The target is a BTB domain-containing protein from Pristionchus fissidentatus.

Target sequence: MFYGDFQEKGKEEIELKDVSHEEFIELLYVIYPSYRPISMYTYRFIADLADRFQMKYAMDRVEEYLTRAWAVNTMQKLVVADEFRLDVLKMHCLQKYTSLKEIKALESLPEFKAFSHETKSAFCLRLLELIE

Starting minibinder: NGENREKFRLIAYLFYDIFVEDLSEEALELAINIVSVAKERAERRKSSGKSSVASRLYKFLKRLLNFFQPLYAKKEEEQ

The predicted pose of the binder on its target:
Amino acid sequence: MFYGDFQEKGKEEIELKDVSHEEFIELLYVIYPSYRPISMYTYRFIADLADRFQMKYAMDRVEEYLTRAWAVNTMQKLVVADEFRLDVLKMHCLQKYTSLKEIKALESLPEFKAFSHETKSAFCLRLLELIE
Amino acid sequence: NGENREKFRLIAYLFYDIFVEDLSEEALELAINIVSVAKERAERRKSSGKSSVASRLYKFLKRLLNFFQPLYAKKEEEQ
Repeated sequence: MFYGDFQEKGKEEIELKDVSHEEFIELLYVIYPSYRPISMYTYRFIADLADRFQMKYAMDRVEEYLTRAWAVNTMQKLVVADEFRLDVLKMHCLQKYTSLKEIKALESLPEFKAFSHETKSAFCLRLLELIE
Repeated sequence: NGENREKFRLIAYLFYDIFVEDLSEEALELAINIVSVAKERAERRKSSGKSSVASRLYKFLKRLLNFFQPLYAKKEEEQ
């Protein structure tokens, strides 16, 4: 939880005036040379803001962070990769599944069922690689 | 073996799921790519001592693609 009240913004597609002051500051640190790293506590809202403002550089930083982040599990990474179409991260995550057991365990999860056709296709291709 | 049979089932399930919700150009492109990769793998395993699982999977996926492609063309005409 950041500073005081985190207001509900409604369903408007663009609401600059409703962005949390702290979340916007964290985005600026990513854009400008500041050495403030993305973390397990910030990557989600930085991705959301980077997508909202079409800031490719910031989104690339999120993808780089998640590719190497051991503190974020693979399914959580895949949800972000699917939502924002981060192909490098998606490929990296799929390589983490090296057996049928691991992929079969995902089948019943709501997150897996909700993946886009692109991500389900990527799982198909990974399973083809695992047929030996 | 049973592990390869389960891979077959899951691949077929995911492949089918791509079509059921939407007959779109994107879904068709994904399906074509999956079938192409399945074909390559079937050919590679045939030349290296052969597994019938890969060949059966390719043939099954190809038949599904052949079924859905005309439906896509018809849907585009009716747009």

All structures and outcomes here are computed, not measured, with each effect judged by comparing predicted interfaces.

The first round makes three swaps in the binder: Lys7→Val, Glu21→Asn and Ile34→Ala. Lys7, in helix 1, lies against target Leu100, Leu130 and Ile131 and hydrogen-bonds to the Leu130 backbone. Glu21 grazes target His117, and Ile34, in helix 2, rests on target Ser121 and Cys124. Predicted affinity falls sharply, and the start remains the working design. No reliable pose emerges. Alanine may leave a gap where Ile34 sat, but the swaps cannot be separated.

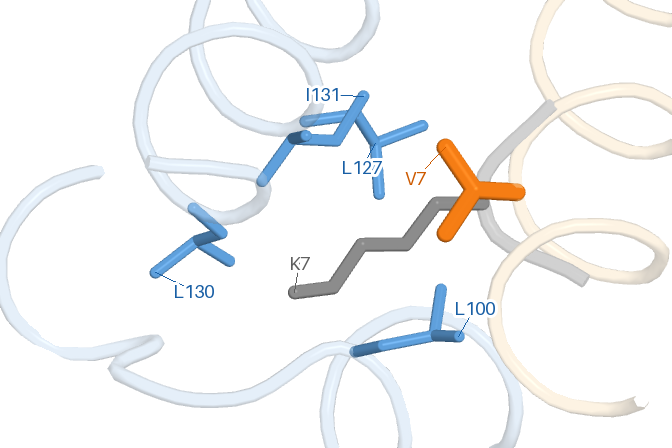
Lys7→Val near target Leu100, Leu130 and Ile131, with the old side chain gray, the new one orange and target residues blue. In every panel, a dashed line is a polar contact in that particular model; the description keeps to bonds found in a majority of the models.

Next, Glu3→Asp shortens a helix 1 residue that leans on target Leu100. The swap is predicted to be harmless but brings no gain, so it is not kept. Aspartate hardly reaches Leu100, which suggests that this contact matters little.

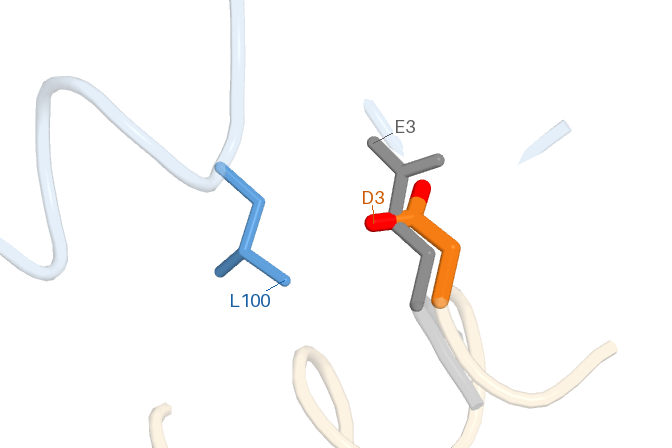
Glu3→Asp beside target Leu100.

Round 3 pairs Arg9→Glu with Ile18→Val in helix 1. Arg9 forms a salt bridge with target Glu107, while Ile18 sits against target His117 and Ser121. The calculation disfavors the pair, and it is dropped. The binder cannot be placed with confidence. Charge repulsion from Glu107 and the shorter reach of valine are both plausible causes.

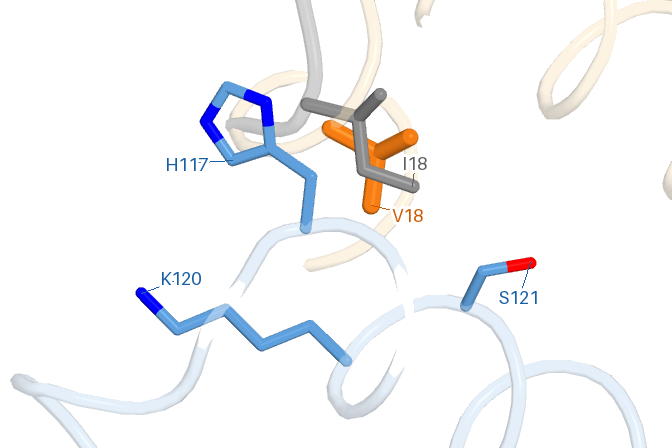
Ile18→Val with target His117, Lys120 and Ser121.

Round 4 tries Glu6→Thr and Asp17→Glu, also in helix 1. Glu6 touches target Leu100 and pairs with target Lys104, and Asp17 forms a salt bridge with target Lys120. The modelled interface improves, and both swaps enter the working design. Thr6 gives up its predecessor's salt bridge but packs against Leu100 and Lys104, while Glu17 keeps the bridge to Lys120. Binder Lys7 and Leu10 lose touch with target Leu100 and Leu127, respectively, so the contacts offer no clear explanation for the gain.

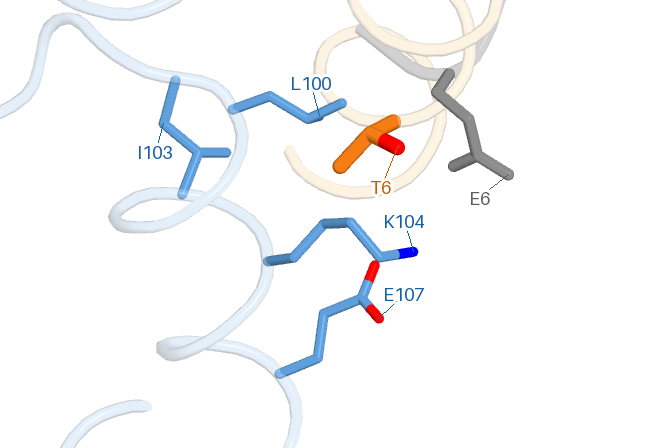
Glu6→Thr among target Leu100, Ile103, Lys104 and Glu107.

Leu14→Thr, Phe15→Asp and Arg41→Lys come together in round 5. Leu14 nestles among target Phe112, Lys120, Phe123 and Cys124, and Phe15 just brushes Cys124. From helix 2, Arg41 hydrogen-bonds to the backbone of target Leu128, Glu129 and Ile131. This set is predicted to be highly damaging and is discarded. With no dependable pose to inspect, one inference is that small or charged side chains at 14 and 15 remove needed hydrophobic bulk.

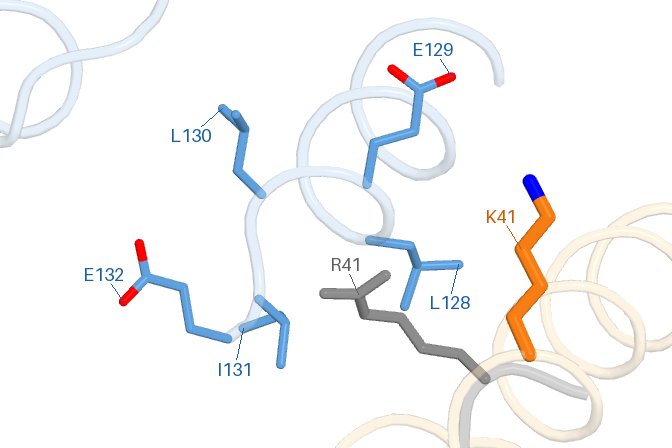
Arg41→Lys near target Leu128, Glu129 and Ile131, with the variant overlaid on the earlier design's pose.

Round 6 makes the single swap Ile18→Gln. In the working design, Ile18 contacts target Ser121 and makes a backbone hydrogen bond to target His117. Predicted affinity falls, so isoleucine stays. Glutamine rests on His117 but loses both the bond and the Ser121 contact, although binder Ile34 picks up target Leu125. The site seems to suit isoleucine's compact, branched, nonpolar shape.

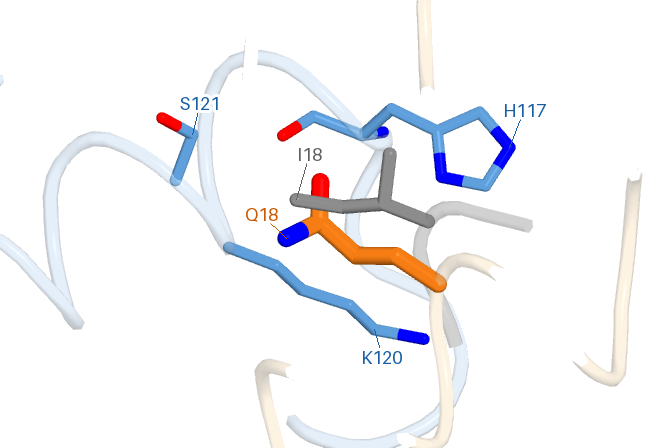
Ile18→Gln facing target His117, Lys120 and Ser121.

Round 7 combines Lys7→Ala, Arg41→Lys and Arg45→Phe, all near the target's C-terminus. Lys7 touches target Leu130 and Ile131 and bonds to the Leu130 backbone. Arg41 bonds to the backbone of target Leu128, Glu129 and Ile131, and Arg45, also in helix 2, to that of Glu132. The combination is predicted to be advantageous and becomes the working design.

Ala7 now fits against target Leu100 and Ile131, Lys41 preserves the backbone bonds, and Phe45 lies over Ile131 and Glu132. Binder Leu10 regains target Leu127, while a few other helix 1 contacts lapse. Nonpolar cover for Ile131 may be the benefit, though no swap can be credited alone. Lys41 now looks an unlikely culprit for round 5.

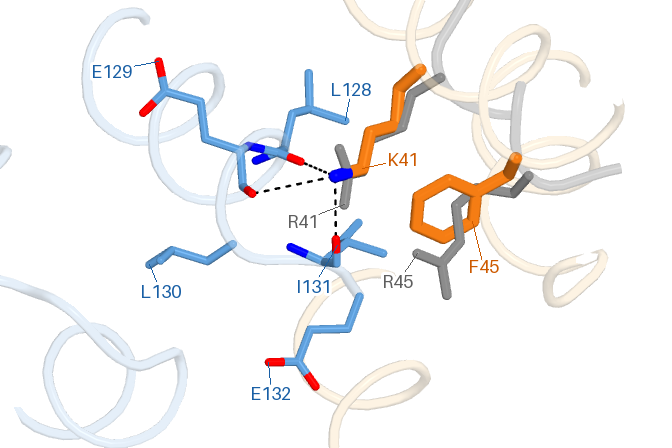
Arg41→Lys and Arg45→Phe along target Leu128 to Glu132.

In round 8 the swaps are Leu10→Tyr, Glu17→Ile and Phe45→Arg. Leu10, in helix 1, contacts target Ile103, Glu107 and Leu127. Glu17 pairs with target Lys120, and Phe45 covers target Ile131 and Glu132. The modelled interface deteriorates, and none is retained. Tyr10 keeps the leucine's contacts and adds target Lys104, but Ile17 cannot form a salt bridge, and Arg45 gives up Ile131 while bonding to the Glu132 backbone. Either loss, or crowding by the tyrosine, could be responsible.

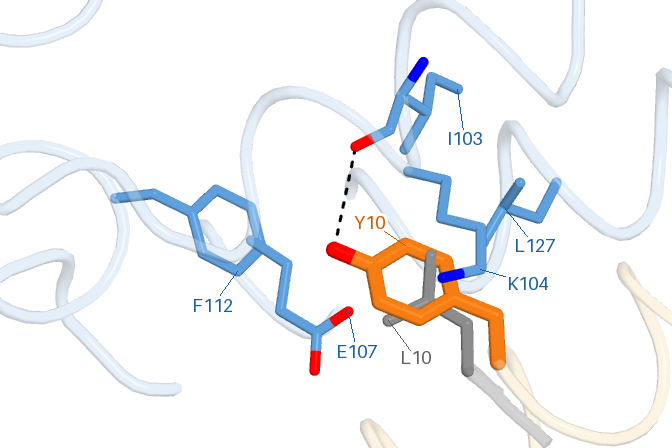
Leu10→Tyr amid target Ile103, Lys104, Glu107 and Leu127.

Round 9 brings Leu30→Asp and Pro70→Val. Leu30, in helix 2, lies against target His117, Glu118 and Ser121, whereas Pro70, in helix 3, has no lasting contact with the target. Predicted affinity falls steeply, leaving the working design as it was. No trustworthy pose results, so this round cannot distinguish a problem at the interface from one in the binder's own fold.

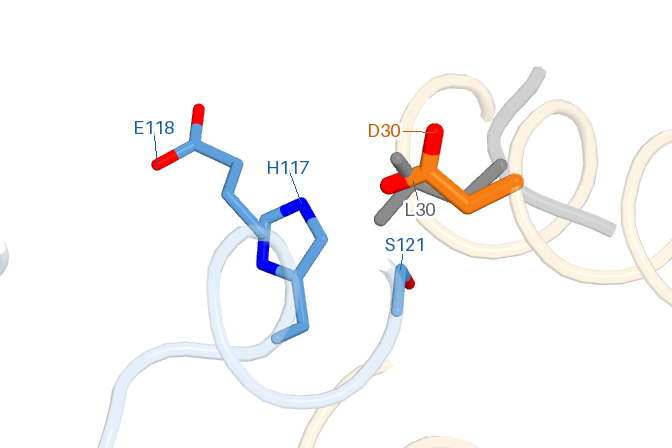
Leu30→Asp near target His117, Glu118 and Ser121.

Asp22→Phe, in round 10, alters a binder loop residue that touches target His117. It is predicted to be tolerated, with no real gain, and is left out. The ring also rests on His117, and binder Leu14 picks up target Phe123. This position appears fairly indifferent to side-chain chemistry.

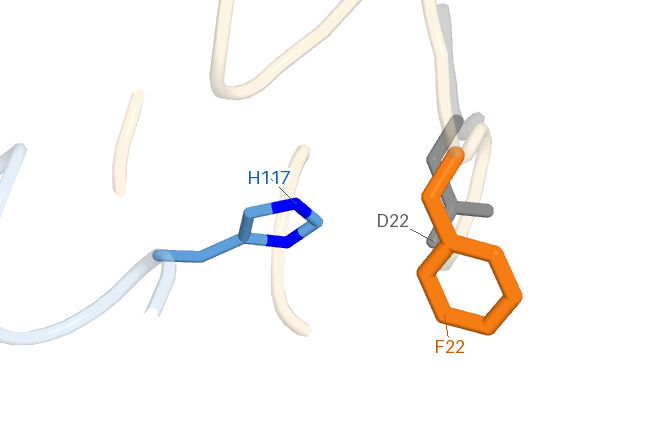
Asp22→Phe beside target His117.

Round 11 tests Ile11→Met with Leu14→Gln in helix 1. Ile11 sits on target Leu127 and Leu128, and Leu14 on target Phe112, Lys120 and Cys124. The calculation strongly disfavors the pair, which is set aside. Met11 keeps its contacts and adds Cys124, but Gln14 loses Lys120, and binder Ile18 slips away from target His117 and Lys120. A polar amide in this largely hydrophobic site is the likelier cause, in keeping with Thr14 in round 5.

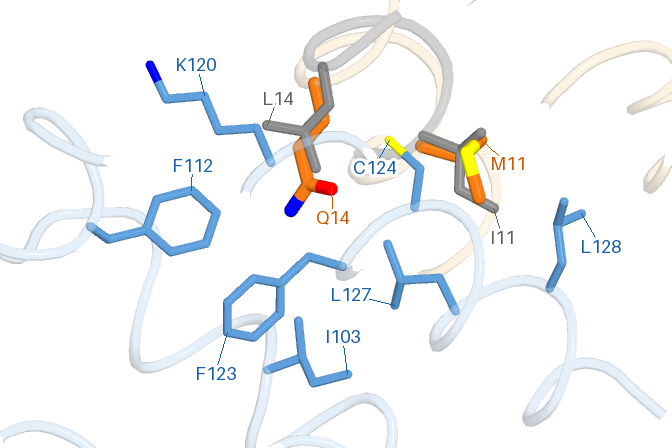
Leu14→Gln and Ile11→Met against target Phe112, Lys120, Cys124, Leu127 and Leu128.

Round 12 changes helix 1 with Asn4→Arg, Phe15→Asp and Ile18→Asn. Asn4 skims target Ile131 and Glu132, Phe15 skims target Cys124, and Ile18 packs against target His117, Lys120 and Ser121. The set is predicted to be very harmful and is not adopted. None of the new residues holds a steady target contact. Losing the Ile18 packing probably contributes, and Asp15 may also unsettle the binder's fold.

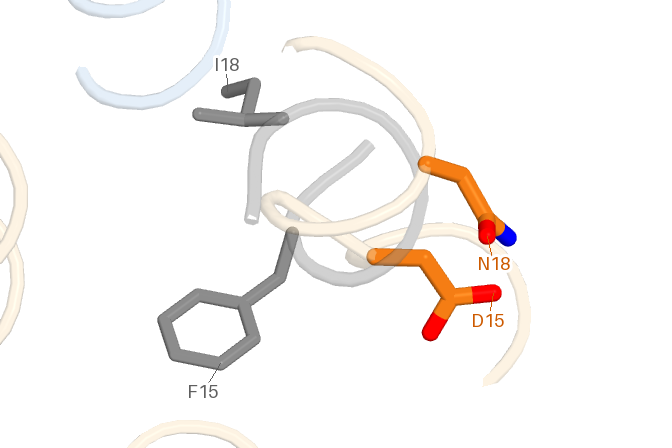
Ile18→Asn and Phe15→Asp, with the old binder overlaid on the new pose and no target residue near enough to draw.

Ile11→His, Phe15→Trp and Asn33→Leu make up round 13. Ile11 rests on target Leu127 and Leu128, while Phe15 and the helix 2 residue Asn33 only graze target Cys124 and Leu125, respectively. The modelled interface deteriorates markedly, so the working design stands. His11 reaches Cys124 as well as both leucines, Trp15 still hardly meets the target, and Leu33 makes no steady contact. Binder Tyr13 gains contacts, but Phe45 loses target Ile131. A polar ring between leucines may be costly, as may the bulk of tryptophan.

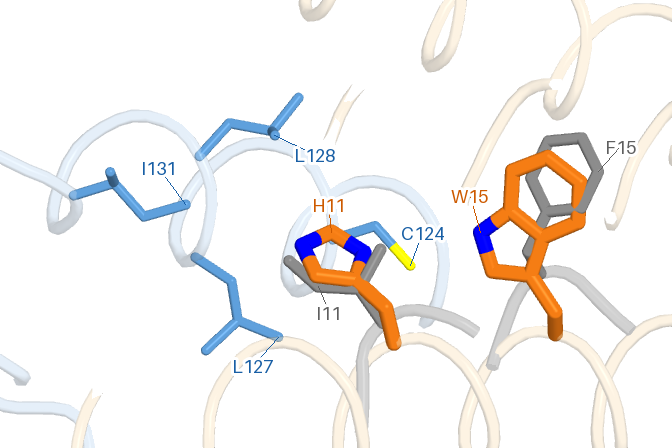
Ile11→His and Phe15→Trp near target Cys124, Leu127 and Leu128.

Round 14 tries Arg9→Tyr alone. Arg9 forms a salt bridge with target Glu107, while also lying near the like-charged target Lys104. The calculation disfavors the swap, and arginine is kept. Tyrosine finds no steady partner on the target. The salt bridge seems to outweigh any repulsion from Lys104, which also fits round 3.

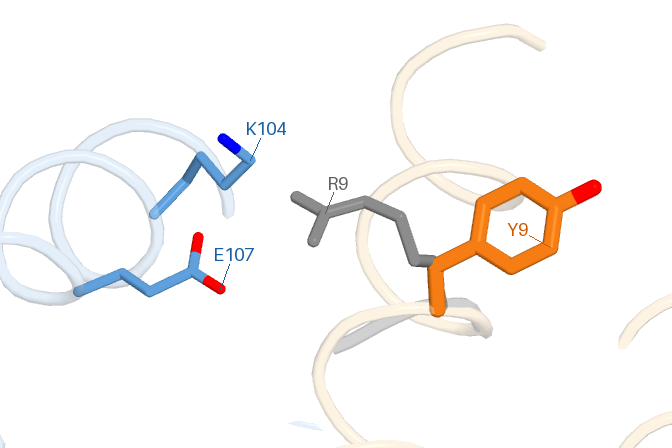
Arg9→Tyr with target Lys104 and Glu107.

Round 15 exchanges nonpolar residues through Leu14→Met, Ile18→Leu and Ala38→Leu. Leu14 contacts target Phe112, Lys120 and Cys124, Ile18 contacts target His117, Lys120 and Ser121, and Ala38, in helix 2, meets target Leu128. Predicted affinity falls, and the swaps are dropped. Met14 adds target Phe123 and Leu38 stays on Leu128, but Leu18 retains only His117. Although new contacts appear elsewhere, shape may matter here as much as hydrophobicity, particularly at position 18.

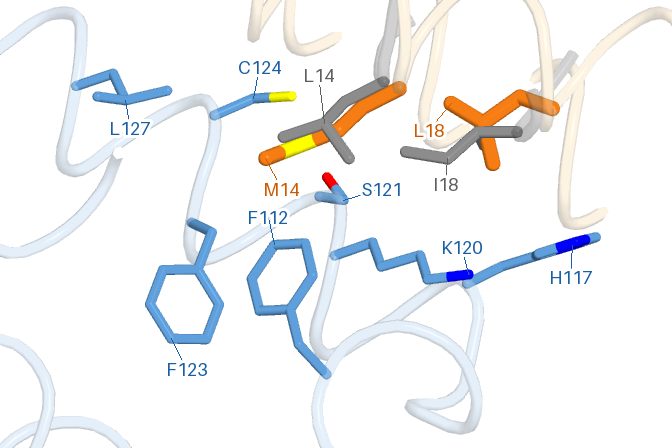
Leu14→Met and Ile18→Leu with target Phe112, His117, Lys120, Ser121, Phe123 and Cys124.

In round 16, Leu30→Asp is made by itself, replacing the leucine that lies against target His117, Glu118 and Ser121. The swap is predicted to be helpful and joins the working design. Asp30 hydrogen-bonds to His117 and still touches Ser121, so a short polar group seems to suit this polar patch. Binder Ala27 also settles on His117 and Leu14 on target Phe123, while the salt bridge from binder Glu17 to target Lys120 lapses. The steep fall in round 9 thus points to Pro70→Val, alone or in combination, perhaps acting through the binder's fold.

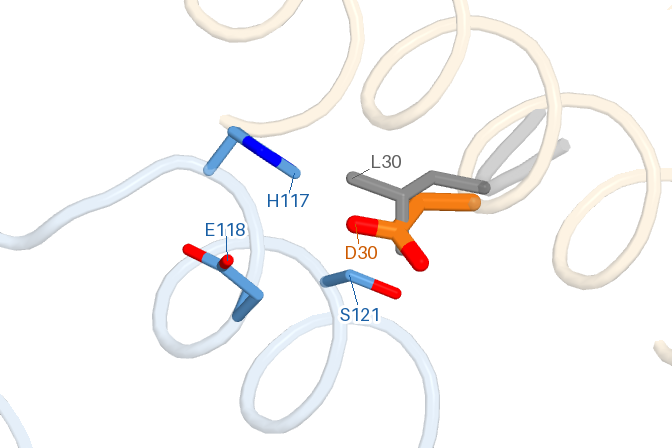
Leu30→Asp facing target His117, Glu118 and Ser121.

Round 17 introduces Phe15→Tyr, Glu21→Gln and Glu26→Ser. All three old residues make only glancing contact with the target: Phe15 with Cys124, Glu21 with Phe115 and Lys120, and Glu26, in helix 2, with His117. Predicted affinity rises, and all three swaps are carried forward. Gln21 hydrogen-bonds to Lys120 and the Phe115 backbone, Ser26 bonds to His117, and Tyr15 remains marginal. The new bonds are the likely source of the gain, since an amide can both donate and accept them and serine offers a hydroxyl at close range.

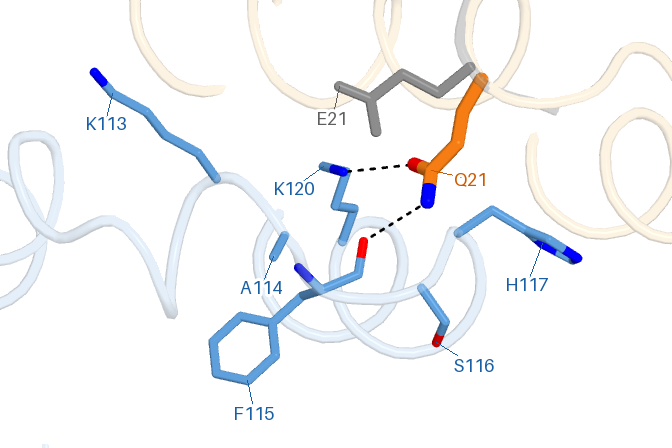
Glu21→Gln beside target Phe115, His117 and Lys120.

Round 18 couples Leu28→Phe in helix 2 with Val53→Glu in helix 3. Leu28 has no steady target contact, and Val53 only brushes target Ile131. The pair is predicted to be damaging and is not kept. Phe28 stays clear of the target, Glu53 grazes target Glu132, and binder Ile34 loses target Leu125. These small changes explain little, though repulsion between the glutamates or altered packing within the binder is possible.

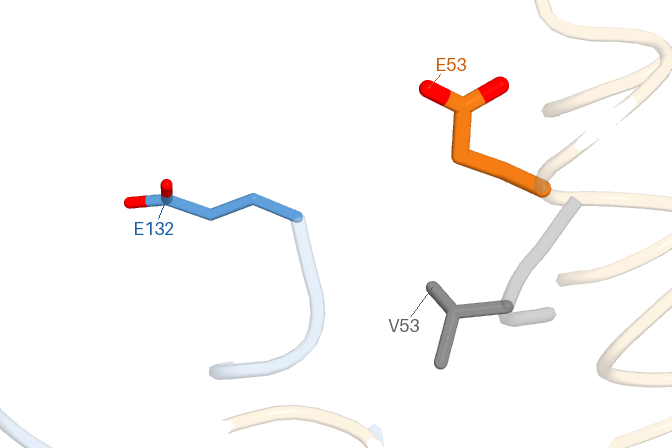
Val53→Glu near target Glu132, with the old binder overlaid on the new pose.

Round 19 applies Tyr13→Lys, Tyr15→Phe and Leu23→Ser. The two helix 1 tyrosines lightly touch target Lys113 and Cys124, respectively, and the loop residue Leu23 has no stable target contact. Predicted affinity is essentially unchanged, so the working design stays. Lys13 forms a salt bridge with target Glu107, Phe15 and Ser23 contact about as little as their predecessors, and binder Glu17 pairs with target Lys120 again. Binder Leu14 loses target Phe123, which may offset the added polar contacts.

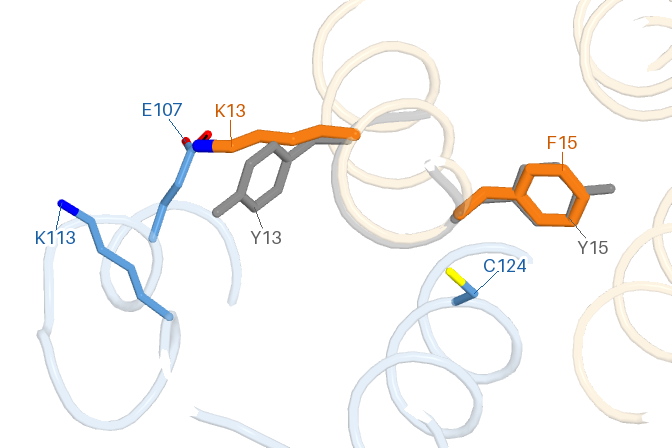
Tyr13→Lys and Tyr15→Phe with target Glu107, Lys113 and Cys124.

The best design overall is the one from round 17, which has a confidently modelled interface and is predicted to be far better than the start. It carries Glu6→Thr, Lys7→Ala, Phe15→Tyr, Asp17→Glu, Glu21→Gln, Glu26→Ser, Leu30→Asp, Arg41→Lys and Arg45→Phe.

Final sequence: NGENRTAFRLIAYLYYEIFVQDLSESALEDAINIVSVAKEKAERFKSSGKSSVASRLYKFLKRLLNFFQPLYAKKEEEQ

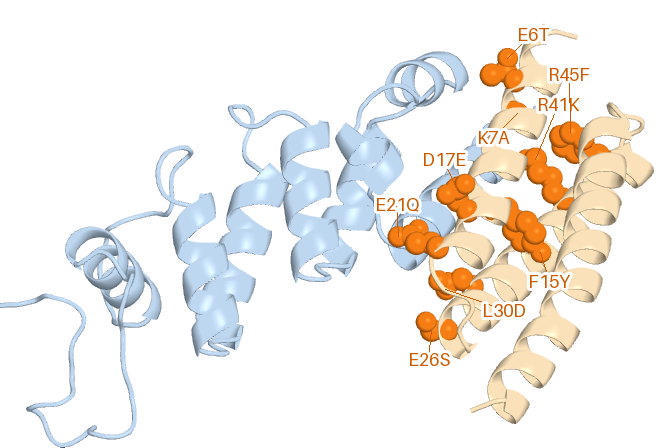
The whole final complex, with the target pale blue, the binder pale orange and side chains that differ from the start as orange spheres.

For this target, the predictions favor a nonpolar core presented by two binder helices. From helix 1, Leu10 and Ile11 cover target Leu127, Leu14 fits among target Phe112, Phe123 and Cys124, and Ile18 lies against target His117, Lys120 and Ser121. From helix 2, Ile34, Val37 and Ala38 line target Cys124, Leu125 and Leu128. Every variant that changes position 11, 14 or 18 fares worse, though of these only position 18 is tested alone.

Around that core, the calculation favors short polar side chains at 26 and 30 to bond with target His117, an amide at 21 for target Lys120 and the Phe115 backbone, and arginine at 9 opposite target Glu107. At the target's C-terminus, it favors a combination of small Ala7 and aromatic Phe45 around Ile131, with a basic residue at 41 bonding to the backbone.

The predictions argue against polar residues in the core, reshaping Ile18 and removing the charge at 9. Position 15 accepts phenylalanine or tyrosine, while aspartate and tryptophan appear there only in much poorer variants. Residues that seem remote from the target, such as Pro70, also call for caution, and extra contacts alone do not ensure higher predicted affinity.